# Fitting a minibinder to a strand edge and its neighbouring helix

The surface this binder covers has two parts: an exposed β-strand edge, which offers backbone hydrogen bonds, and a helix beside it, which offers side chains to pack against. Both belong to a pyruvate/ketoisovalerate oxidoreductase catalytic domain-containing protein from Desulfarculaceae. All structures and outcomes here are model predictions, with no experiment behind them.

Target sequence: MSRLEWQAVVAGVGGQGVLFVSRALSTAVEPKAGSILISEVHGMAQRGGAVVSHLKAGPFSGPLVSPGQADLLLALDPGEAVRNLSYLVEGGWLVVNAPDLDFLSPKARKALASFGARVLTVPAVQLAGQAGARKGANVVLLGAAAAGGALPVSMAELEAAICDGQPRARAEANRKLLALGAEAAAQV

Starting binder, 68 residues: DFIEMLESALEELYKLFDEEELKKELEKLKKEVKEGKKKVILRFHGKNFTITIEVDYKKQTIELIIIL

Here is the predicted structure of the unmutated complex.
């Protein structure tokens, strides 16, 4: 059987739970890929607390995703989406915590479309906040990515990766957040 | 500030890789940075994972490499 080869970049700022997302994705894809490498960089001087995590599932070498090689750019912060767009493979997925693409210049929007990118915008902070779980925007965005078809795993596989082995209350809360993301993706 | 960023990153890491020996090594690394070391590298071999952490105060960067 062929093993999954998949690369993702997860980008945000400190406190947004970037590593949680990378770990959840790695857990979900590991059965299909067999090997996982996560490389995460925190930079204060250049981007005011930017956090960029590179996930490589499969037989890839080297710590970072090369430009143009990411199957998914999952951005918890729209500014970090802009700064990391060059990682995205032609035809790859951009999933971003934003209500729309207004954070992109008209030129950047045109370039993204010409690149054949598949785009999912989700106001994840707003949705998590409305559910009383402000800090769960990262899980909302993951749910949207799964339901929107941006991940190489099903919603059930992602849910298991996040919830198995967790206290019942935490698992229940995360299931709600995943569902909010799925609902948001369905309306796009 | 960079020390706050380091503390936040290490707290998140410990929550996801909950091994007591890792916690001890992370506290040691944090102490070394607070004591003025400009570059600190930690390699940790857990039960099912390997973590390498490089903290560079001059560059204001923290790099994590995690092998699962």
């Amino acid at each position: 059987m062929s093993r999954l080869e998949w690369q993702a970049v997860v980008a945000g700022v400190g406190g947004q739970g970037v590593l949680f997302v990378s770990r959840a994705l790695s857990t979900a894809v590991e059965p299909k890929a067999g090997s996982i490498l996560i490389s995460e960089v925190h930079g204060m001087a250049q981007r005011g607390g930017a956090v960029v995590s590179h996930l490589k599932a499969g037989p890839f070498s080297g710590p970072l995703v090369s430009p143009g090689q990411a199957d998914l750019l999952l951005a918890l912060d729209p500014g970090e989406a802009v700064r990391n767009l060059s990682y995205l493979v032609e035809g790859g997925w951009l999933v971003v915590n934003a209500p729309d693409l207004d954070f992109l210049s008209p030129k950047a929007r045109k370039a993204l479309a010409s690149f054949g990118a598949r785009v999912l915008t989700v106001p994840a902070v707003q949705l998590a906040g409305q559910a009383g779980a402000r800090k769960g925007a990262n899980v909302v965005l993951l749910g949207a990515a799964a339901a929107g078809g941006a991940l190489p795993v099903s919603m059930a596989e992602l849910e298991a990766a996040i919830c198995d082995g967790q206290p019942r209350a935490r698992a229940e809360a995360n299931r709600k957040l995943l569902a909010l993301g799925a609902e948001a993706a369905a309306q796009v | 500030d960079f020390i706050e960023m380091l503390e936040s990153a290490l707290e998140e890491l410990y929550k996801l890789f909950d091994e007591e020996e890792l916690k001890k090594e992370l506290e040691k690394l944090k102490k070394e940075v607070k004591e003025g070391k400009k570059k600190v590298i930690l390699r940790f071999h857990g039960k099912n994972f390997t973590i390498t952490i490089e903290v560079d105060y001059k560059k204001q960067t923290i790099e994590l490499i995690i092998i699962l």

The binder's third strand pairs with that edge, with Gln60, Ile62, Leu64, Ile66 and Leu68 making backbone hydrogen bonds to target Met44, His42, Glu40, Ile38 and Ile36, respectively. Its first helix covers target Leu19, Phe20 and Arg23. Each design is built from and compared with the current lead, initially this starting sequence.

## The paired strand and the helix alongside

The first design makes the swaps L13F and E63Y, and the predicted effect is negative. The binder sits differently: its helix position 13 leaves target Leu19 for Pro63, while strand position 63 trades target Val41 for Arg23 and Ile38. The larger rings may favor another arrangement, though either could be responsible.

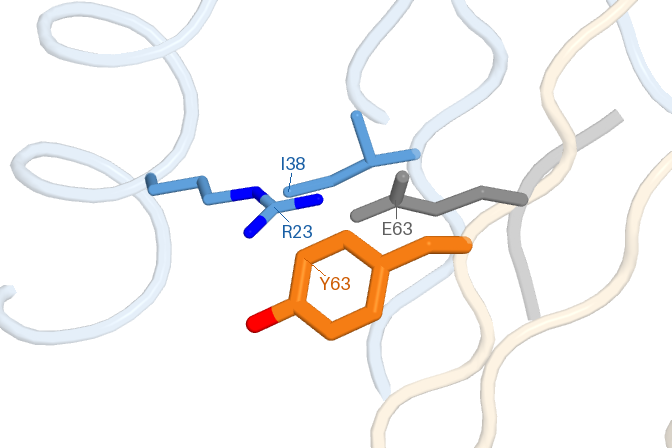
E63Y near target Arg23 and Ile38, with the old binder laid onto the new pose (old side chain gray, new orange, target residues blue). The close-ups each come from a single predicted structure, whose polar contacts are dashed; the text follows the consensus of the predictions, so the two can differ.

Combining Q60E, I66V and L68F also has a negative predicted effect. The original residues pair with target Met44, Ile38 and Ile36, but the variant cannot be placed reliably, leaving no new contacts to explain why.

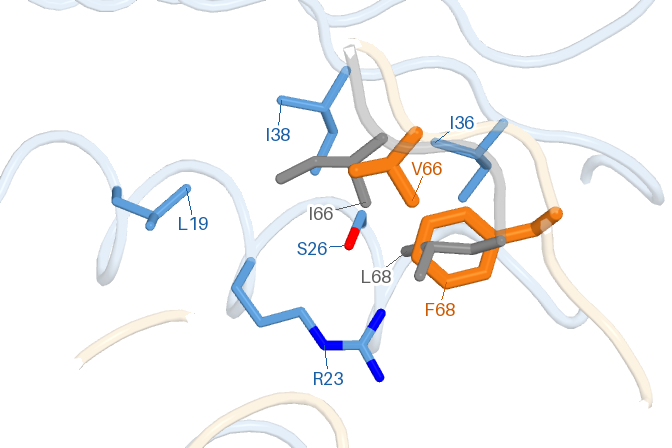
L68F and I66V with target Leu19, Arg23, Ser26, Ile36 and Ile38.

For A9Y with L68F, the predicted effect is strongly positive. On the binder's helix, Ala9 only grazes target His42, whereas Tyr9 lies against Leu19, Glu40 and His42 and hydrogen-bonds to Glu40. At the strand's end, Phe68 keeps leucine's contacts with target Ile36 and adds Arg23, Ser26 and Ile38. Elsewhere, binder Leu64 gains target Leu19, while Met5 and Ile62 lose packing on target Gly43 and His42, respectively.

Both rings bridge the target's helix and strand, plausibly filling space the smaller residues leave open, but their contributions cannot be separated. This becomes the current lead.

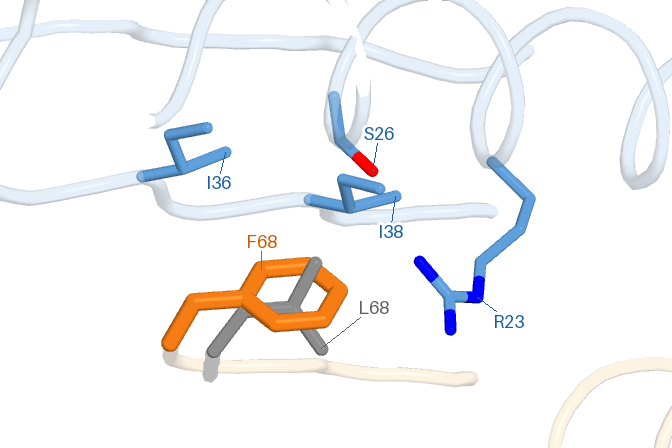
L68F among target Arg23, Ser26, Ile36 and Ile38.

L13Q and L16M together have a strongly negative predicted effect. Both helix leucines touch target Leu19, and Leu16 also reaches Phe20 and Arg23. The variant finds no dependable placement, perhaps because polar glutamine and flexible methionine cover this largely greasy patch less well.

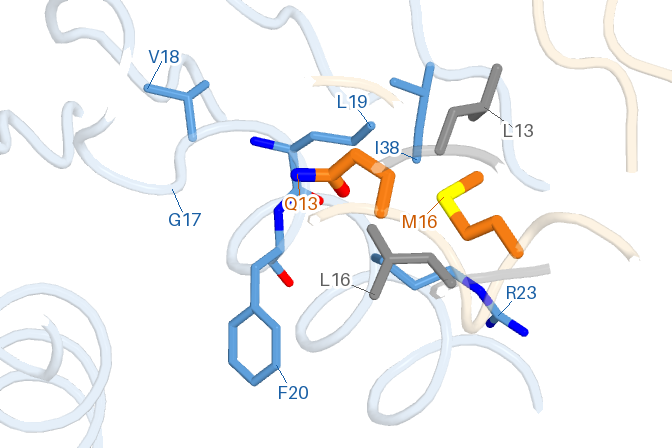
L16M and L13Q, laid onto the earlier pose, near target Leu19, Phe20 and Arg23.

With I51M, T61E and E63V, the predicted effect is positive. Thr61 only brushes target His42 and Gly43, while Glu61 rests against Val41. Position 63 largely gives up its own Val41 contact, binder Ile66 loses its packing on target Ile38, and position 51 stays off the interface. Glutamate's longer side chain may cover Val41 well from position 61, though no swap is isolated. All three carry forward into the current lead.

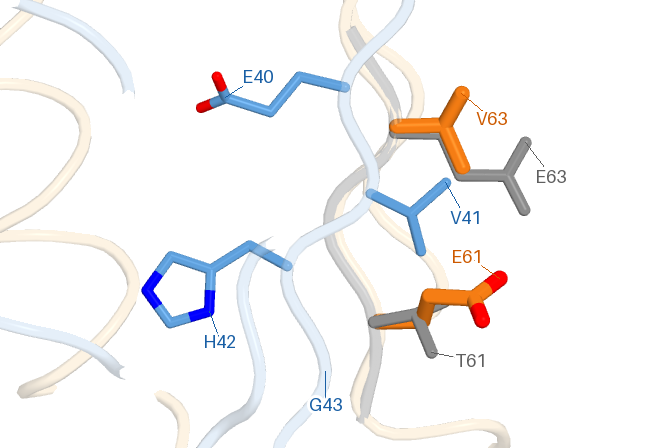
T61E and E63V opposite target Glu40, Val41, His42 and Gly43.

## Opposite target Ile38

Next come K38G and I66V, whose predicted effect is neutral. Binder loop position 38 has no lasting target contact either way, and Val66 preserves the backbone bond to target Ile38. Binder Tyr9 loses its packing on target His42 without evident cost. Neither swap is kept.

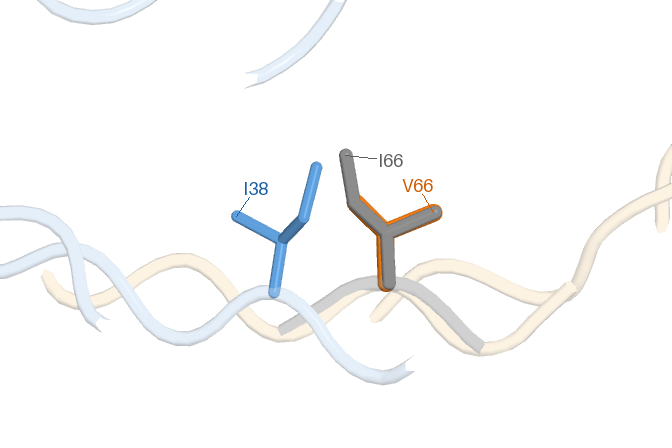
I66V beside target Ile38.

Pairing H45K with I66V likewise leaves the prediction about level, and the current lead stays. Position 45, on the binder's first strand, does not engage the target, and the backbone bond at 66 survives. Isoleucine's extra methyl group appears dispensable here.

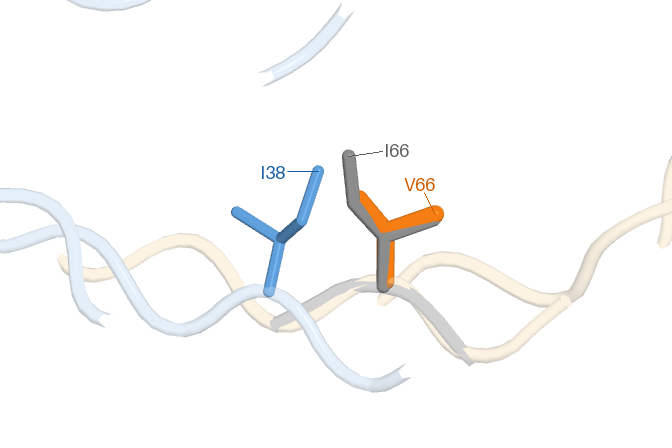
The I66V swap and target Ile38.

## The helix patch and the strand register

L16Y plus I62L gives a large negative predicted effect. Tyr16 retains target Leu19 and Arg23 but loses Phe20, while Leu62 keeps the backbone bond to target His42. Binder Val63 gains target Val41, and binder Met5 loses His42. A flat, hydroxyl-bearing ring may fit the helix patch less closely than leucine, although the altered branching at 62 could also matter.

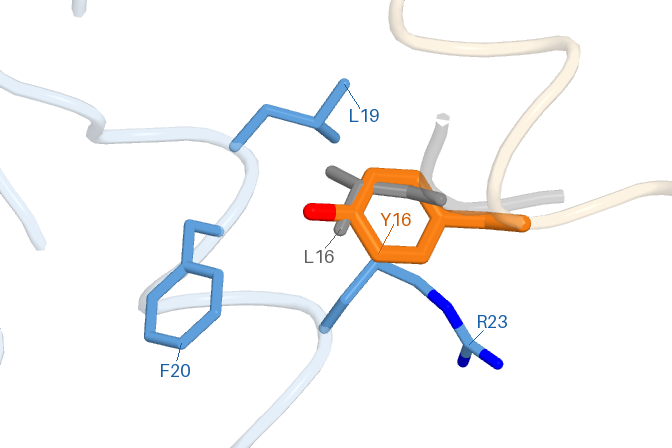
L16Y with target Leu19, Phe20 and Arg23.

The predicted effect of D1S, E19D and I67K is strongly negative. Binder position 1 loses a faint touch on target Met44, and loop position 19 remains out of contact. Ile67 lies against target Leu37, but Lys67 meets His42 in a changed pose. Replacing a hydrophobic contact with a charge may unsettle the strand's alignment.

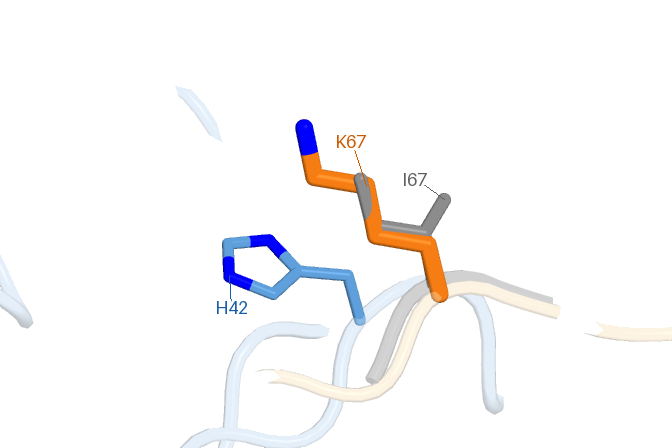
I67K near target His42, with the old binder laid onto the new pose.

A design carrying L16V and L64Q also comes out strongly negative in the prediction. Leu16 covers the target's helix patch and Leu64 pairs with target Glu40, but the variant has no trustworthy pose. Valine's shorter reach and glutamine's polarity are both plausible causes.

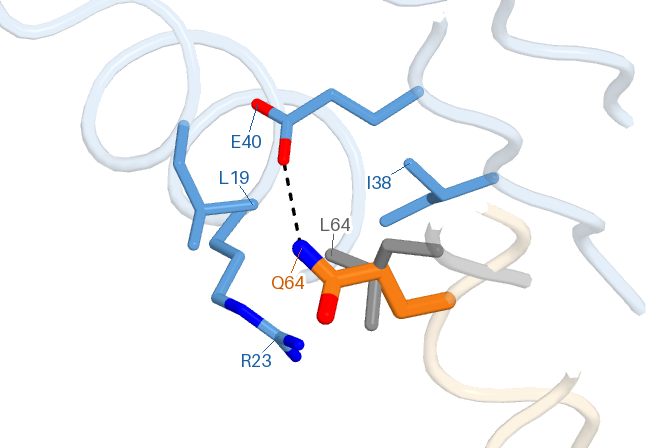
L64Q with target Leu19, Arg23, Ile38 and Glu40.

## The periphery and the ends of the strand

K15E, E35N and I41T have a neutral predicted effect and are not retained. These positions, in the binder's two helices and first strand, make no consistent target contact before or after, which fits the result.

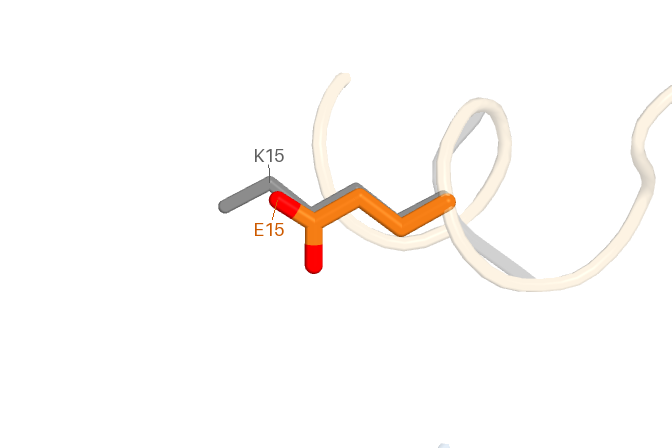
K15E, with no target residue close enough to draw.

For Q60E with I66V, the prediction is again essentially unchanged, as is the current lead. Both backbone bonds, to target Met44 and Ile38, persist, and such bonds need no particular side chain. These swaps fared poorly alongside L68F in the starting binder, so context seems to matter in a way the contacts do not explain.

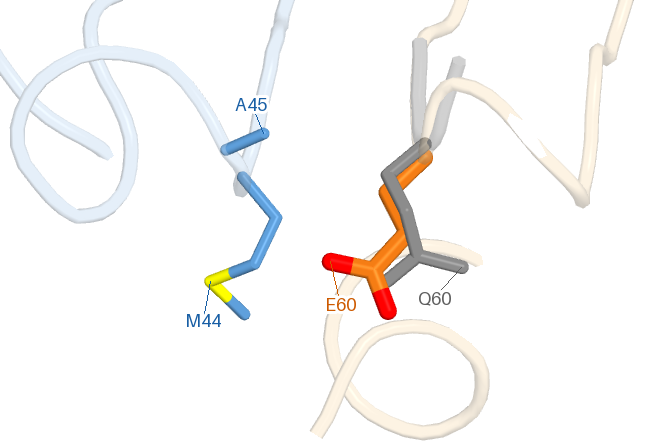
Q60E next to target Met44 and Ala45.

Swapping in E12V, E61S and F68M has a negative predicted effect. Helix position 12 skims target Leu19 either way. Ser61 loses target Val41, and Met68 holds Ile36 but lets go of Arg23, Ser26 and Ile38. Thinner packing at both ends of the binder's strand is a likely explanation.

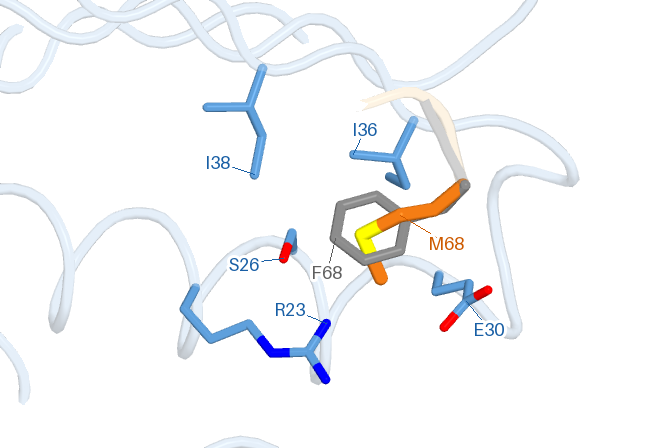
F68M with target Arg23, Ser26, Glu30, Ile36 and Ile38.

## Between the target's helix and strand

With Q60N and L64Y, the predicted effect is strongly negative. The old residues pair with target Met44 and Glu40, while the variant cannot be docked with confidence. Tyrosine may be too bulky or polar mid-strand, but a role for Asn60 cannot be excluded.

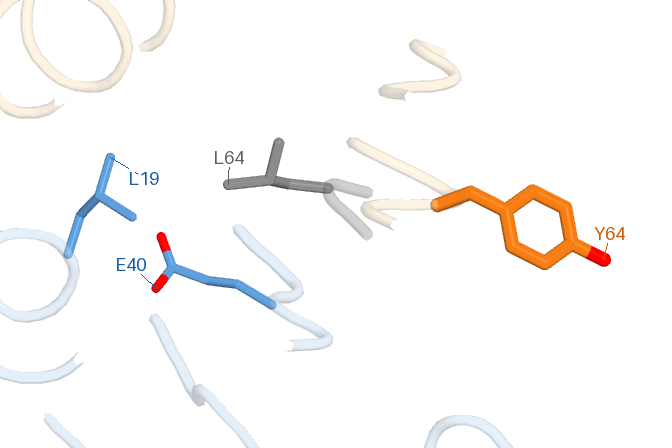
L64Y, laid onto the earlier pose, near target Leu19 and Glu40.

D1H, Y9I and L16A produce a large negative predicted effect. Position 1 still just grazes target Met44. Ile9 keeps only target His42, losing Leu19 and Glu40 along with the hydrogen bond, and Ala16 has only a glancing contact with Arg23. The shorter side chains probably leave the binder's helix poorly anchored.

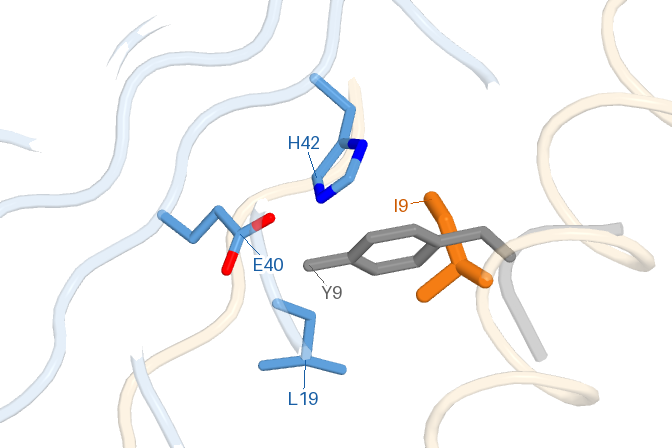
Y9I facing target Leu19, Glu40 and His42.

The prediction for L16E, Q60D and F68W is strongly negative too. No reliable pose replaces the old contacts with the target's helix and strand. Burying a carboxylate beside target Leu19 and Phe20 could be costly despite nearby Arg23, and tryptophan may overfill phenylalanine's site.

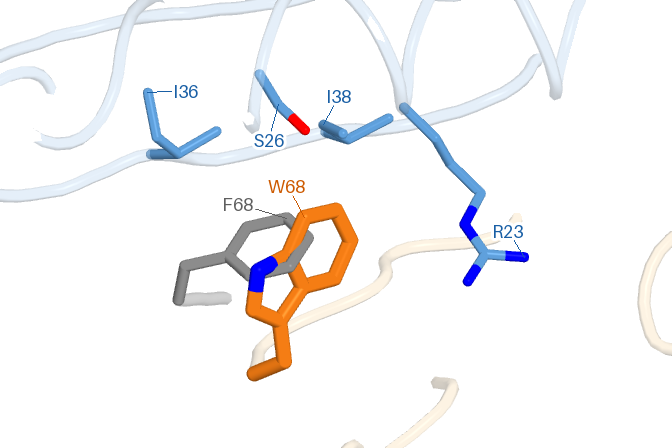
F68W among target Arg23, Ser26, Ile36 and Ile38.

Together, V63F, I66Y and F68M have a negative predicted effect. Phe63 now packs against target Ser39 and Val41, and Tyr66 against Ile38. Binder Leu16 adds a backbone hydrogen bond to target Arg23, and binder Ile62 regains packing on His42. However, Met68 drops target Arg23 and Ile38 while picking up Glu30, and binder Glu61 loses Val41. The added contacts apparently do not make up for those lost.

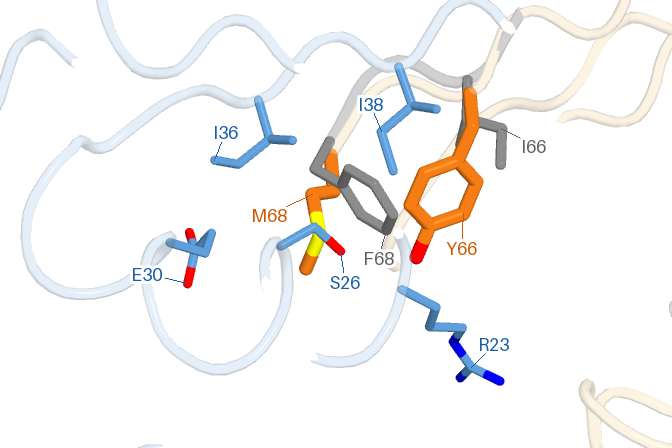
F68M and I66Y with target Arg23, Ser26, Glu30, Ile36 and Ile38.

## The whole interface

The best design overall carries A9Y, I51M, T61E, E63V and L68F. Their combined predicted effect is strongly positive relative to the start, and the interface is modelled with confidence.

Final sequence: DFIEMLESYLEELYKLFDEEELKKELEKLKKEVKEGKKKVILRFHGKNFTMTIEVDYKKQEIVLIIIF

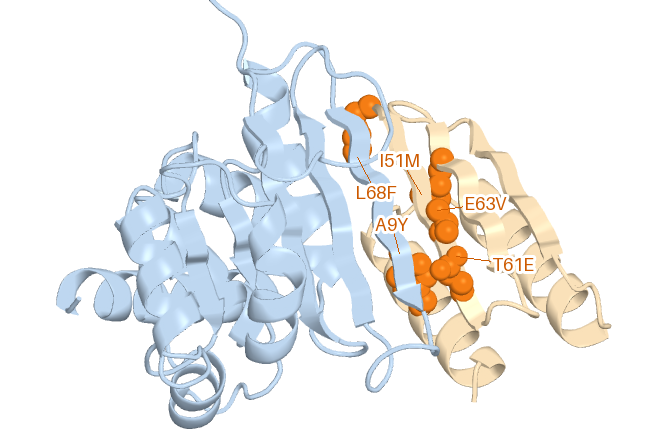
The final complex, with the target pale blue, the binder pale orange and side chains that differ from the start as orange spheres.

The predictions favor a binder strand that pairs through positions 60, 62, 64, 66 and 68, plus two aromatic bridges between the target's helix and strand: Tyr9, hydrogen-bonded to target Glu40, and Phe68, reaching from Arg23 to Ile36. They also favor binder leucines at 13 and 16 over the target's Leu19 patch, leucine at 64, Glu61 against target Val41, and hydrophobic Ile67 against target Leu37. Binder position 66 tolerates valine and position 60 glutamate in this background.

Because the swaps come in groups, advice on any single position is an inference. The most consistent warning concerns binder Leu16, since every design replacing it is predicted to fare far worse. The predictions also argue against polar or bulky residues at 13 and 64, a charge at 67, and trading away Tyr9 or Phe68.